Student: The target is a YwqK family antitoxin from a Verrucomicrobiales toxin-antitoxin system: MKRYQLITCFLLLLGVAAPLRADSFIMEADTRKKLYRWDGTYLSSYSNGRKLFKWDGQYISHYSNGRKLYRWDGIYLAAYGNGRKLHKWDGKHVMSYGNGRKLFKWEGQDVKAYGNGRKLLRTEGVIPVALVIALVTGQI

The starting binder is an antibody Fv: VH: EVTLKESGPALVKPTQTLTLTCTFSGFSLNSGLADDGWIRQPPGKALEWLANITFFDKKYYNPSLKNRLTISKDTSKNQVVLTMTNMDPVDTATYYCARMRPVGNDVWGQGTMVTVSS VL: DIQMTQSPSSLSASVGDRVTITCLASEDISNYLAWYQQKPGKAPKLLIYAASILESGVPSRFSGSGSGTDYTLTISSLQPEDFATYYCQQDKKYPWTFGGGTKVEIK

The predicted pose of the binder on its target:
């Protein structure tokens, strides 16, 4: 239902209503410059519109070849191939799996470095936290 | 394993332009939130920050070097490039590239010694 | 620009000693402070980031403390491998700046 086509937009101009959903964005925290667009299925580069990754509720997959990269179970981000847990989520913080060290924290819509509170990213709308975790930790 | 390696001339004459290339291995230049940049150290002296390019592609320069510096990145080659114009013997130093993250886990190159002399 | 004043510039200590190195920023840096160790001929190695957070793999005898403008690196029991030069660095505001360094020599 979030998806629409050029034909759908054209039909809306002709008085045929189609549901449109607001996309979500990942932004630079301080400037609110949009970096990525989330459409409910794909994470895309904002600047050129290229689809980069797919989210299916459990896996992060590469767009171009469909290859599964990471698995998310609500707590752990893990590598798909060997199942190695990489990061842990506690509802507010991302931690390294190995030593439990807090790396990033969420405060409202902002993602900040743990420790000194440096603002890094801001989200607009609802985005799977696994994607934001993978981005800030360098997994994608 | 993630590594950085500096490359460029070991000897530069005064007034010439220095070009240094930092090549990243073991990861994509665009992975994660990191600031990539250059630091130098004259023999026996303290570290001096030169320039950064941030994850958001914003460039920052040491103002004491007044427009002599240009930093760029080429994601297709996994490289960060520093250009420094009008070299002088006081610019003789070891030049490091580094990837710095807000949550630790730095990666530094081994450094490259650049001597500026006639 | 934020000036980082590091003291002492050098010190000599024995194995087992408690060593403290201080770093004073010319304005509040809100824990945007890192400590580096550098051995001769090598690149700097990160020890502490965000003023007090120990980098992975760094021995627990290293600790960082302080806030605002005043920061301290402590080595609780100096080891032979800790002979090095130590630098603080602020990353609150561009240009990023380093302290002048503290050379730690073992008696």
């Amino acid at each position: 239902m979030k998806r629409y086509q050029l034909i759908t937009c054209f039909l809306l101009l002709l008085g045929v209503a189609a549901p449109l959903r607001a996309d979500s964005f990942i932004m630079e925290a301080d400037t609110r410059k949009k970096l990525y667009r989330w459409d409910g299925t794909y994470l895309s580069s904002y600047s050129n519109g290229r689809k980069l990754f797919k989210w299916d509720g459990q896996y992060i997959s590469h767009y171009s070849n469909g290859r599964k990269l990471y698995r998310w179970d609500g707590i752990y981000l893990a590598a798909y191939g060997n199942g190695r847990k990489l990061h842990k989520w506690d509802g507010k913080h991302v931690m390294s799996y190995g030593n439990g060290r807090k790396l990033f924290k969420w405060e409202g819509q902002d993602v900040k470095a743990y420790g000194n509170g440096r603002k890094l990213l801001r989200t607009e709308g609802v985005i799977p936290v696994a994607l934001v975790i993978a981005l800030v930790t360098g997994q994608i | 394993e993630v590594t950085l390696k500096e490359s460029g001339p070991a000897l530069v004459k005064p007034t010439q332009t220095l070009t240094l290339t930092c090549t990243f291995s073991g990861f994509s230049l665009n992975s994660g939130l990191a600031d990539d940049g250059w630091i130098r150290q004259p023999p026996g002296k303290a570290l001096e920050w030169l320039a950064n390019i941030t994850f958001f592609d914003k460039k920052y320069y040491n103002p004491s070097l007044k427009n002599r510096l240009t930093i760029s990145k080429d994601t297709s080659k996994n490289q960060v490039v520093l250009t420094m114009t009008n070299m002088d013997p006081v610019d003789t130093a070891t030049y490091y590239c580094a990837r710095m993250r807000p949550v630790g886990n730095d990666v530094w190159g081994q450094g490259t010694m650049v001597t500026v002399s006639s | 620009d934020i000036q980082m004043t590091q003291s002492p510039s050098s010190l000599s200590a024995s194995v087992g000693d408690r060593v403290t190195i201080t770093c004073l920023a010319s304005e509040d840096i809100s824990n945007y402070l890192a400590w580096y160790q550098q051995k001769p001929g090598k690149a700097p190695k990160l020890l502490i980031y965000a003023a007090s957070i120990l980098e992975s793999g760094v021995p627990s005898r290293f600790s960082g403390s302080g806030s605002g403008t005043d920061y301290t690196l402590t080595i609780s029991s100096l080891q032979p491998e800790d002979f090095a030069t130590y630098y603080c660095q602020q990353d609150k505001k561009y240009p990023w700046t380093f302290g002048g360094g503290t050379k730690v020599e073992i008696k």

Tutor: All the structures and binding effects we discuss are computed predictions, not measurements.

Student: Numbering sequentially along the heavy chain (HC) and light chain (LC), take HC Lys58, which has no steady target contact. True or false: swapping it to His would boost predicted affinity.

Tutor: True, it goes up, and this mutant becomes the baseline. His58 rests against target Glu28 and hydrogen-bonds to it. The ring probably holds its donor in place better than flexible lysine does.

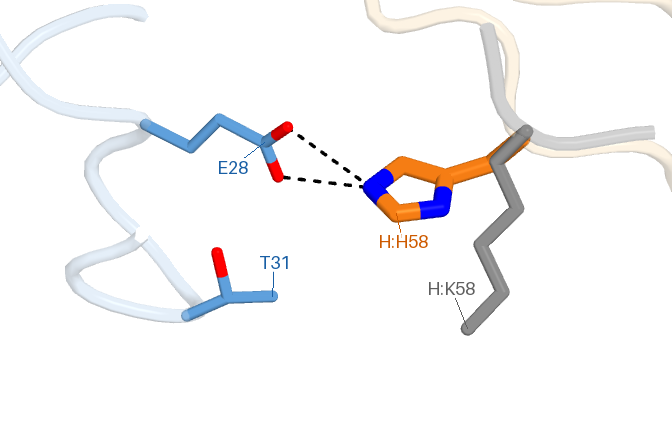
HC Lys58 to His, with the old side chain gray, the new one orange, and target Glu28 and Thr31 blue. Each close-up shows one of several predicted models, with close polar atoms joined by dashes; the text goes by what most predictions agree on, which may be fewer bonds.

Student: LC Leu54 hydrogen-bonds through its backbone to target Arg101. Suppose Leu54 to Lys were present. Would we expect a poorer binder?

Tutor: No, one about as good as before, so the baseline keeps leucine. Lysine makes the same backbone bond, which may be why the side chain matters little.

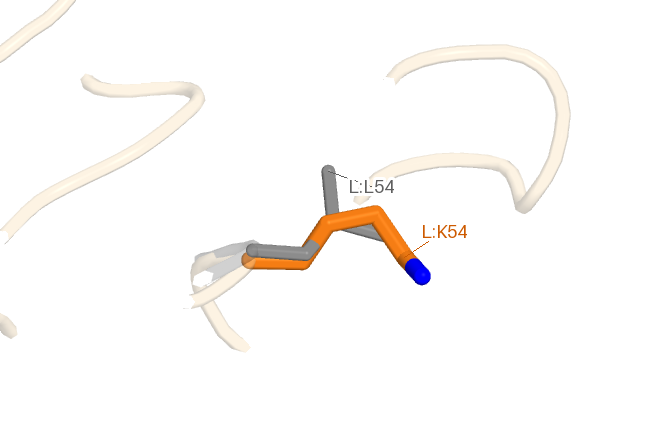
LC Leu54 to Lys, with no target residue near enough to draw.

Student: HC His58 bonds to target Glu28, while LC Tyr32 lies against target Asn116 and Arg118, hydrogen-bonding to the latter's backbone. Does combining His58 to Lys with Tyr32 to Arg gain or lose modelled affinity?

Tutor: It loses affinity in the model, and both swaps are dropped. Lys58 forms a salt bridge with Glu28 this time, and LC Asn31 meets Asn116. Arg32 keeps tyrosine's neighbours but lacks its hydrogen bond and puts positive charge beside Arg118. Repulsion may add to the cost of giving up histidine.

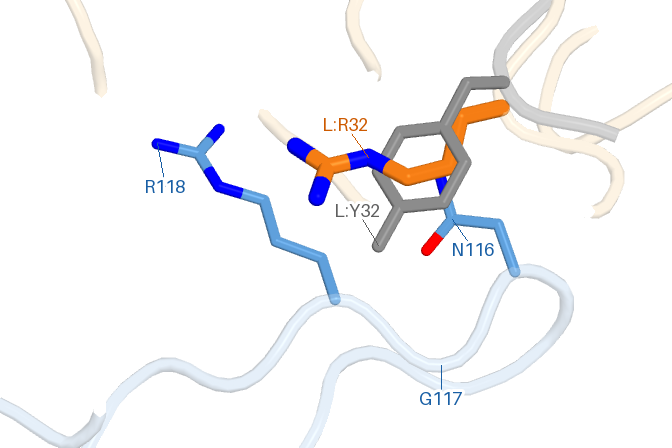
LC Tyr32 to Arg beside target Asn116, Gly117 and Arg118.

Student: HC Phe56 sits against target Glu28, Leu35 and Leu121. What verdict would you give Phe56 to Thr?

Tutor: Unfavourable; predicted binding falls sharply, so phenylalanine stays. The mutant cannot be placed reliably on the target. Threonine is probably too small to cover the leucines as the ring does.

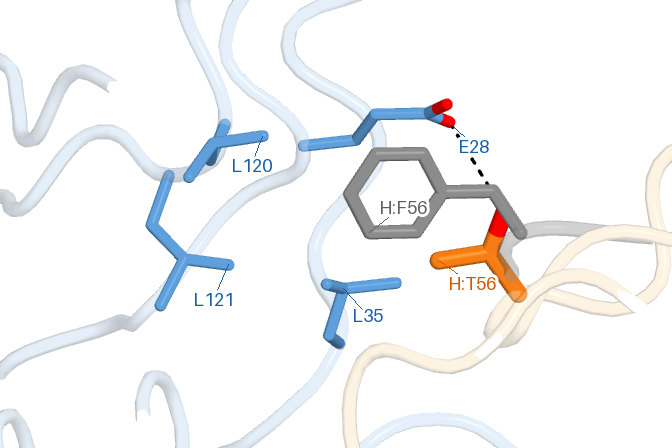
HC Phe56 to Thr near target Glu28, Leu35, Leu120 and Leu121.

Student: HC Asp35 forms a salt bridge with target Arg118. True or false: Asp35 to Leu would raise computed affinity.

Tutor: False; it goes far down, and aspartate stays. No trustworthy bound structure emerges, but leucine would presumably leave the arginine's charge without its partner.

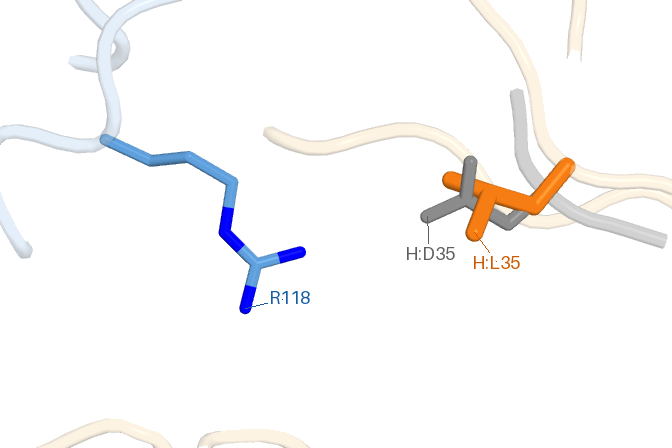
HC Asp35 to Leu beside target Arg118.

Student: HC Leu33 contacts target Leu120, Leu121 and Val136. With Leu33 to Ile, would the predicted binder be poorer?

Tutor: No, better, and isoleucine joins the baseline. It touches Leu120 and Leu121 and adds no partner, so the contacts don't explain the gain. Its branching may simply fit this hydrophobic patch better.

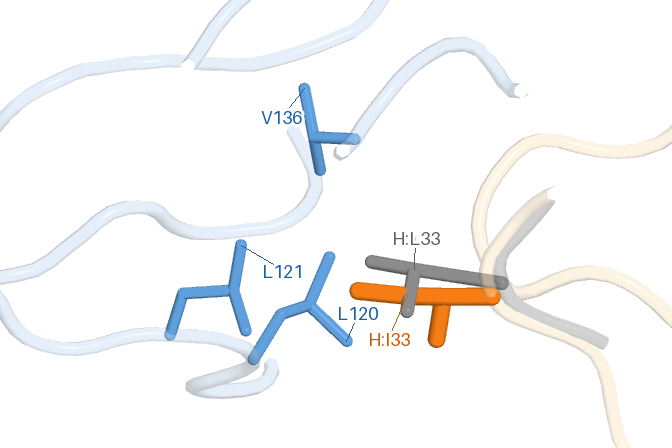
HC Leu33 to Ile among target Leu120, Leu121 and Val136.

Student: HC Leu29 has no lasting target contact, and HC Val103 touches target Leu103, Phe104 and Ala113. Explain whether Leu29 to Ile plus Val103 to Asp gains or loses predicted affinity.

Tutor: It gains, and both swaps enter the baseline. Ile29 still has no steady contact, while Asp103 lies against Leu103 and Phe104 and lets go of Ala113. A charge beside hydrophobic residues offers no obvious explanation, and neither swap can be credited alone.

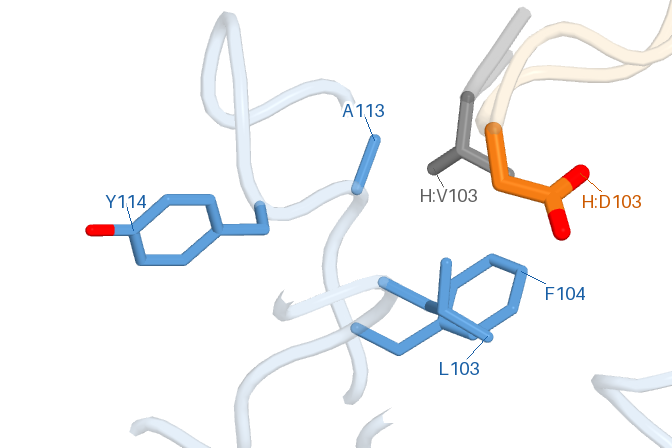
HC Val103 to Asp near target Leu103, Phe104, Ala113 and Tyr114.

Student: HC Pro102 rests on target Leu120. What is your verdict on Pro102 to Ile?

Tutor: Unfavourable; computed binding drops steeply, so proline remains. The mutant's placement is too uncertain to read contacts from. Proline's rigidity may hold this HC loop in shape.

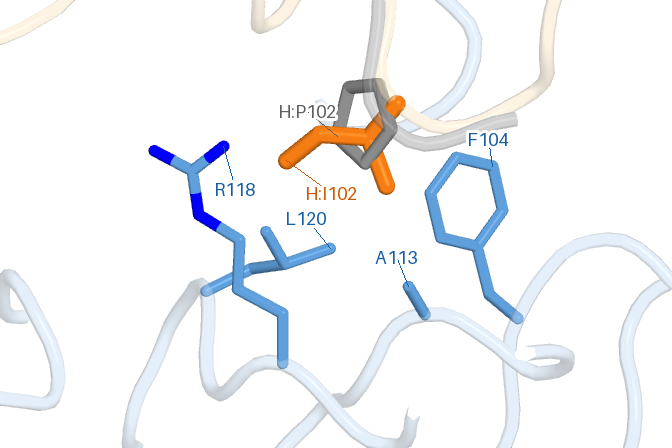
HC Pro102 to Ile near target Phe104, Ala113, Arg118 and Leu120.

Student: HC Gly32 only grazes target Leu135, Gly138 and Ile140. True or false: Gly32 to Asn would boost modelled affinity.

Tutor: False; it goes down, and glycine stays. Asparagine merely brushes target Thr137 and Gly138. These light contacts explain little, though the loop may need glycine's small size or backbone freedom.

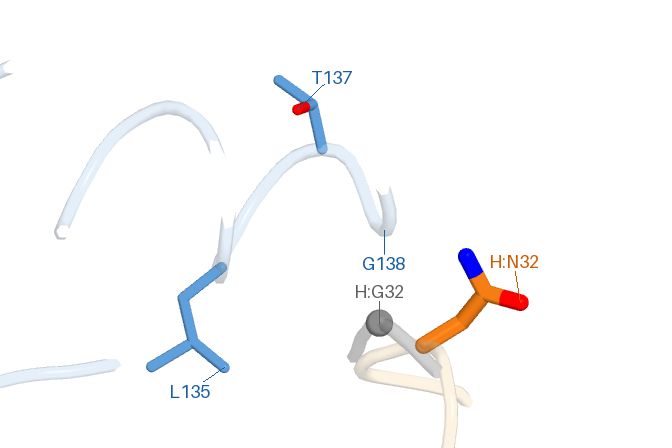
HC Gly32 to Asn near target Leu135, Thr137 and Gly138.

Student: HC Asp35 pairs with target Arg118, and HC Phe56 covers target Glu28, Leu35 and Leu121. Suppose Asp35 to Gln and Phe56 to Asn were present. Would we expect a poorer binder?

Tutor: Yes, a far poorer one, so the baseline holds. Gln35 scarcely reaches Arg118. Asn56 hydrogen-bonds to Glu28 but leaves the leucines, and HC His58 stops resting against Glu28. New hydrogen bonds from HC Gly32 and HC Arg101 to the backbones of target Ile140 and Thr137 apparently cannot replace the salt bridge and hydrophobic cover.

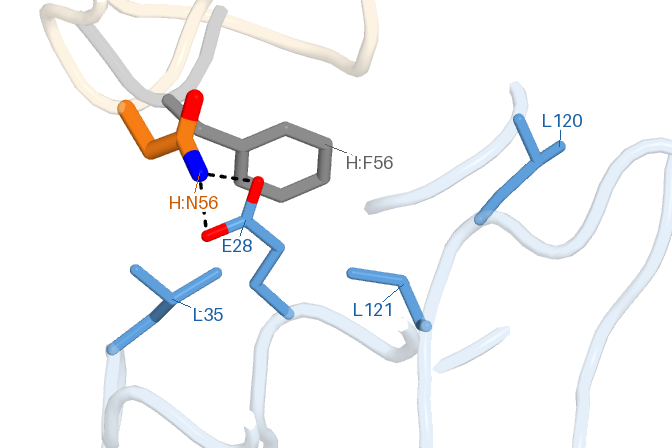
HC Phe56 to Asn near target Glu28, Leu35, Leu120 and Leu121.

Student: HC Arg101 hydrogen-bonds to the backbone of target Val136, and LC Ile53 skims target Arg101, Tyr114 and Gly115. Does HC Arg101 to Thr with LC Ile53 to Tyr gain or lose computed affinity?

Tutor: It loses a great deal, and neither swap is kept. The model settles on no dependable arrangement. Threonine may be too short to reach Val136, or tyrosine too bulky, but their effects can't be separated.

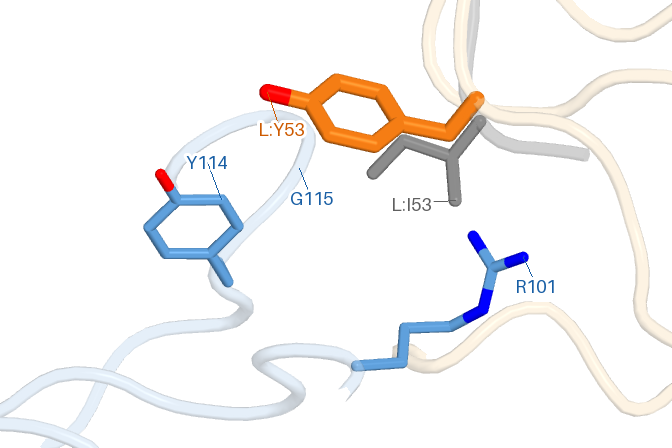
LC Ile53 to Tyr near target Arg101, Tyr114 and Gly115.

Student: HC Pro102 touches target Leu120, and LC Ala50 sits against target Gly115 and Asn116. How would you judge Pro102 to Glu with Ala50 to Gln?

Tutor: Unfavourable; predicted binding is much weaker, and the baseline stands. Gln50 hydrogen-bonds to the backbone of Gly115 and Asn116, and Glu102 contacts target Ala113, Arg118 and Leu120. Arg118 now forms salt bridges with Glu102 and LC Asp91 instead of HC Asp35. Losing that pairing or proline's rigidity, or crowding LC position 50, may outweigh the additions.

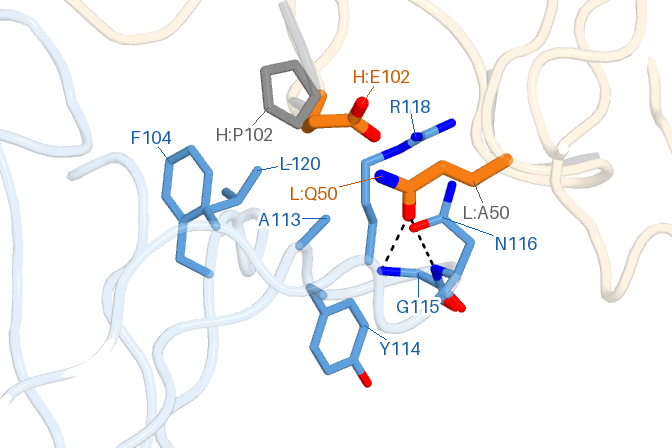
HC Pro102 to Glu and LC Ala50 to Gln, with target residues including Ala113, Gly115, Asn116, Arg118 and Leu120.

Student: HC Ser31 lightly touches target Gly138 and Ile140, and LC Ala50 again meets Gly115 and Asn116. True or false: Ser31 to Thr with Ala50 to Glu would lift predicted affinity.

Tutor: False; it falls a long way, and both are dropped. Yet Thr31 settles against Ile140, Glu50 hydrogen-bonds to the backbone of Gly115 and Asn116, HC Phe55 meets target Tyr36, and HC Gly32 and HC Arg101 gain bonds to target backbone. These contacts don't explain the loss. Confining a larger, charged group at position 50 may be costly, though that swap isn't isolated.

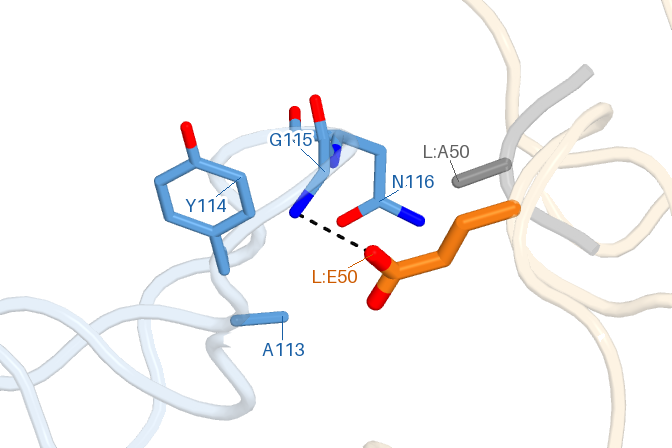
LC Ala50 to Glu beside target Ala113, Tyr114, Gly115 and Asn116.

Student: HC Gly32 brushes target Leu135, Gly138 and Ile140, while LC Tyr32 lies over target Asn116 and Arg118. Suppose HC Gly32 to Gln and LC Tyr32 to Ser were present. Would the modelled binder be poorer?

Tutor: Yes, poorer, so the baseline is unchanged. Glutamine rests against Gly138, and serine hydrogen-bonds to Asn116 but loses Arg118. Removing the ring or glycine's flexibility could be responsible.

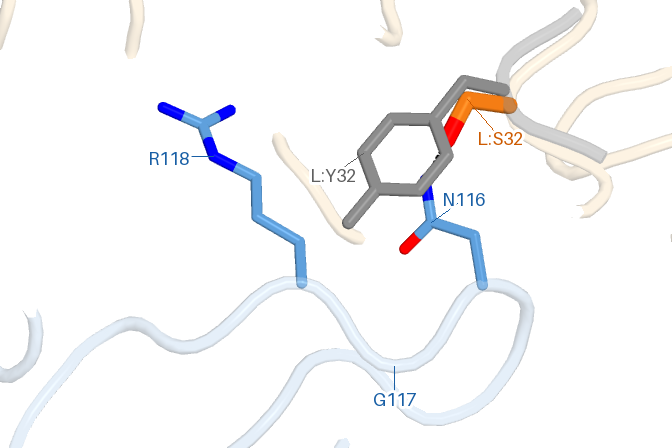
LC Tyr32 to Ser beside target Asn116, Gly117 and Arg118.

Student: Which design is best overall?

Tutor: The one carrying HC Leu29 to Ile, Leu33 to Ile, Lys58 to His and Val103 to Asp. It is predicted to bind far better than the start, with moderate confidence in its interface: VH: EVTLKESGPALVKPTQTLTLTCTFSGFSINSGIADDGWIRQPPGKALEWLANITFFDHKYYNPSLKNRLTISKDTSKNQVVLTMTNMDPVDTATYYCARMRPDGNDVWGQGTMVTVSS VL: DIQMTQSPSSLSASVGDRVTITCLASEDISNYLAWYQQKPGKAPKLLIYAASILESGVPSRFSGSGSGTDYTLTISSLQPEDFATYYCQQDKKYPWTFGGGTKVEIK

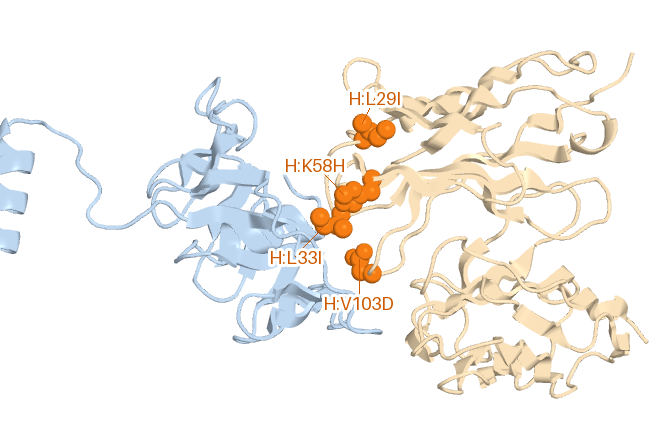
The final complex, with the target pale blue, the binder pale orange, and side chains that differ from the start as orange spheres.

Student: What does this target want from a binder?

Tutor: The predictions favour hydrophobic cover for target Leu35, Leu120, Leu121 and Val136, supplied by aromatic Phe56, branched Ile33 and rigid Pro102 on the HC. They favour acidic HC Asp35 and aromatic LC Tyr32 around target Arg118, and HC His58 hydrogen-bonding to target Glu28. HC Ile29 and Asp103 are supported only as a pair.

They also favour keeping HC Gly32 and, on evidence from paired swaps alone, small LC Ala50 and long HC Arg101, which reaches target backbone. They argue against removing the aromatic rings, neutralising Asp35, replacing the proline or, less certainly, putting positive charge beside Arg118. Extra hydrogen bonds and salt bridges do not by themselves mean better predicted binding.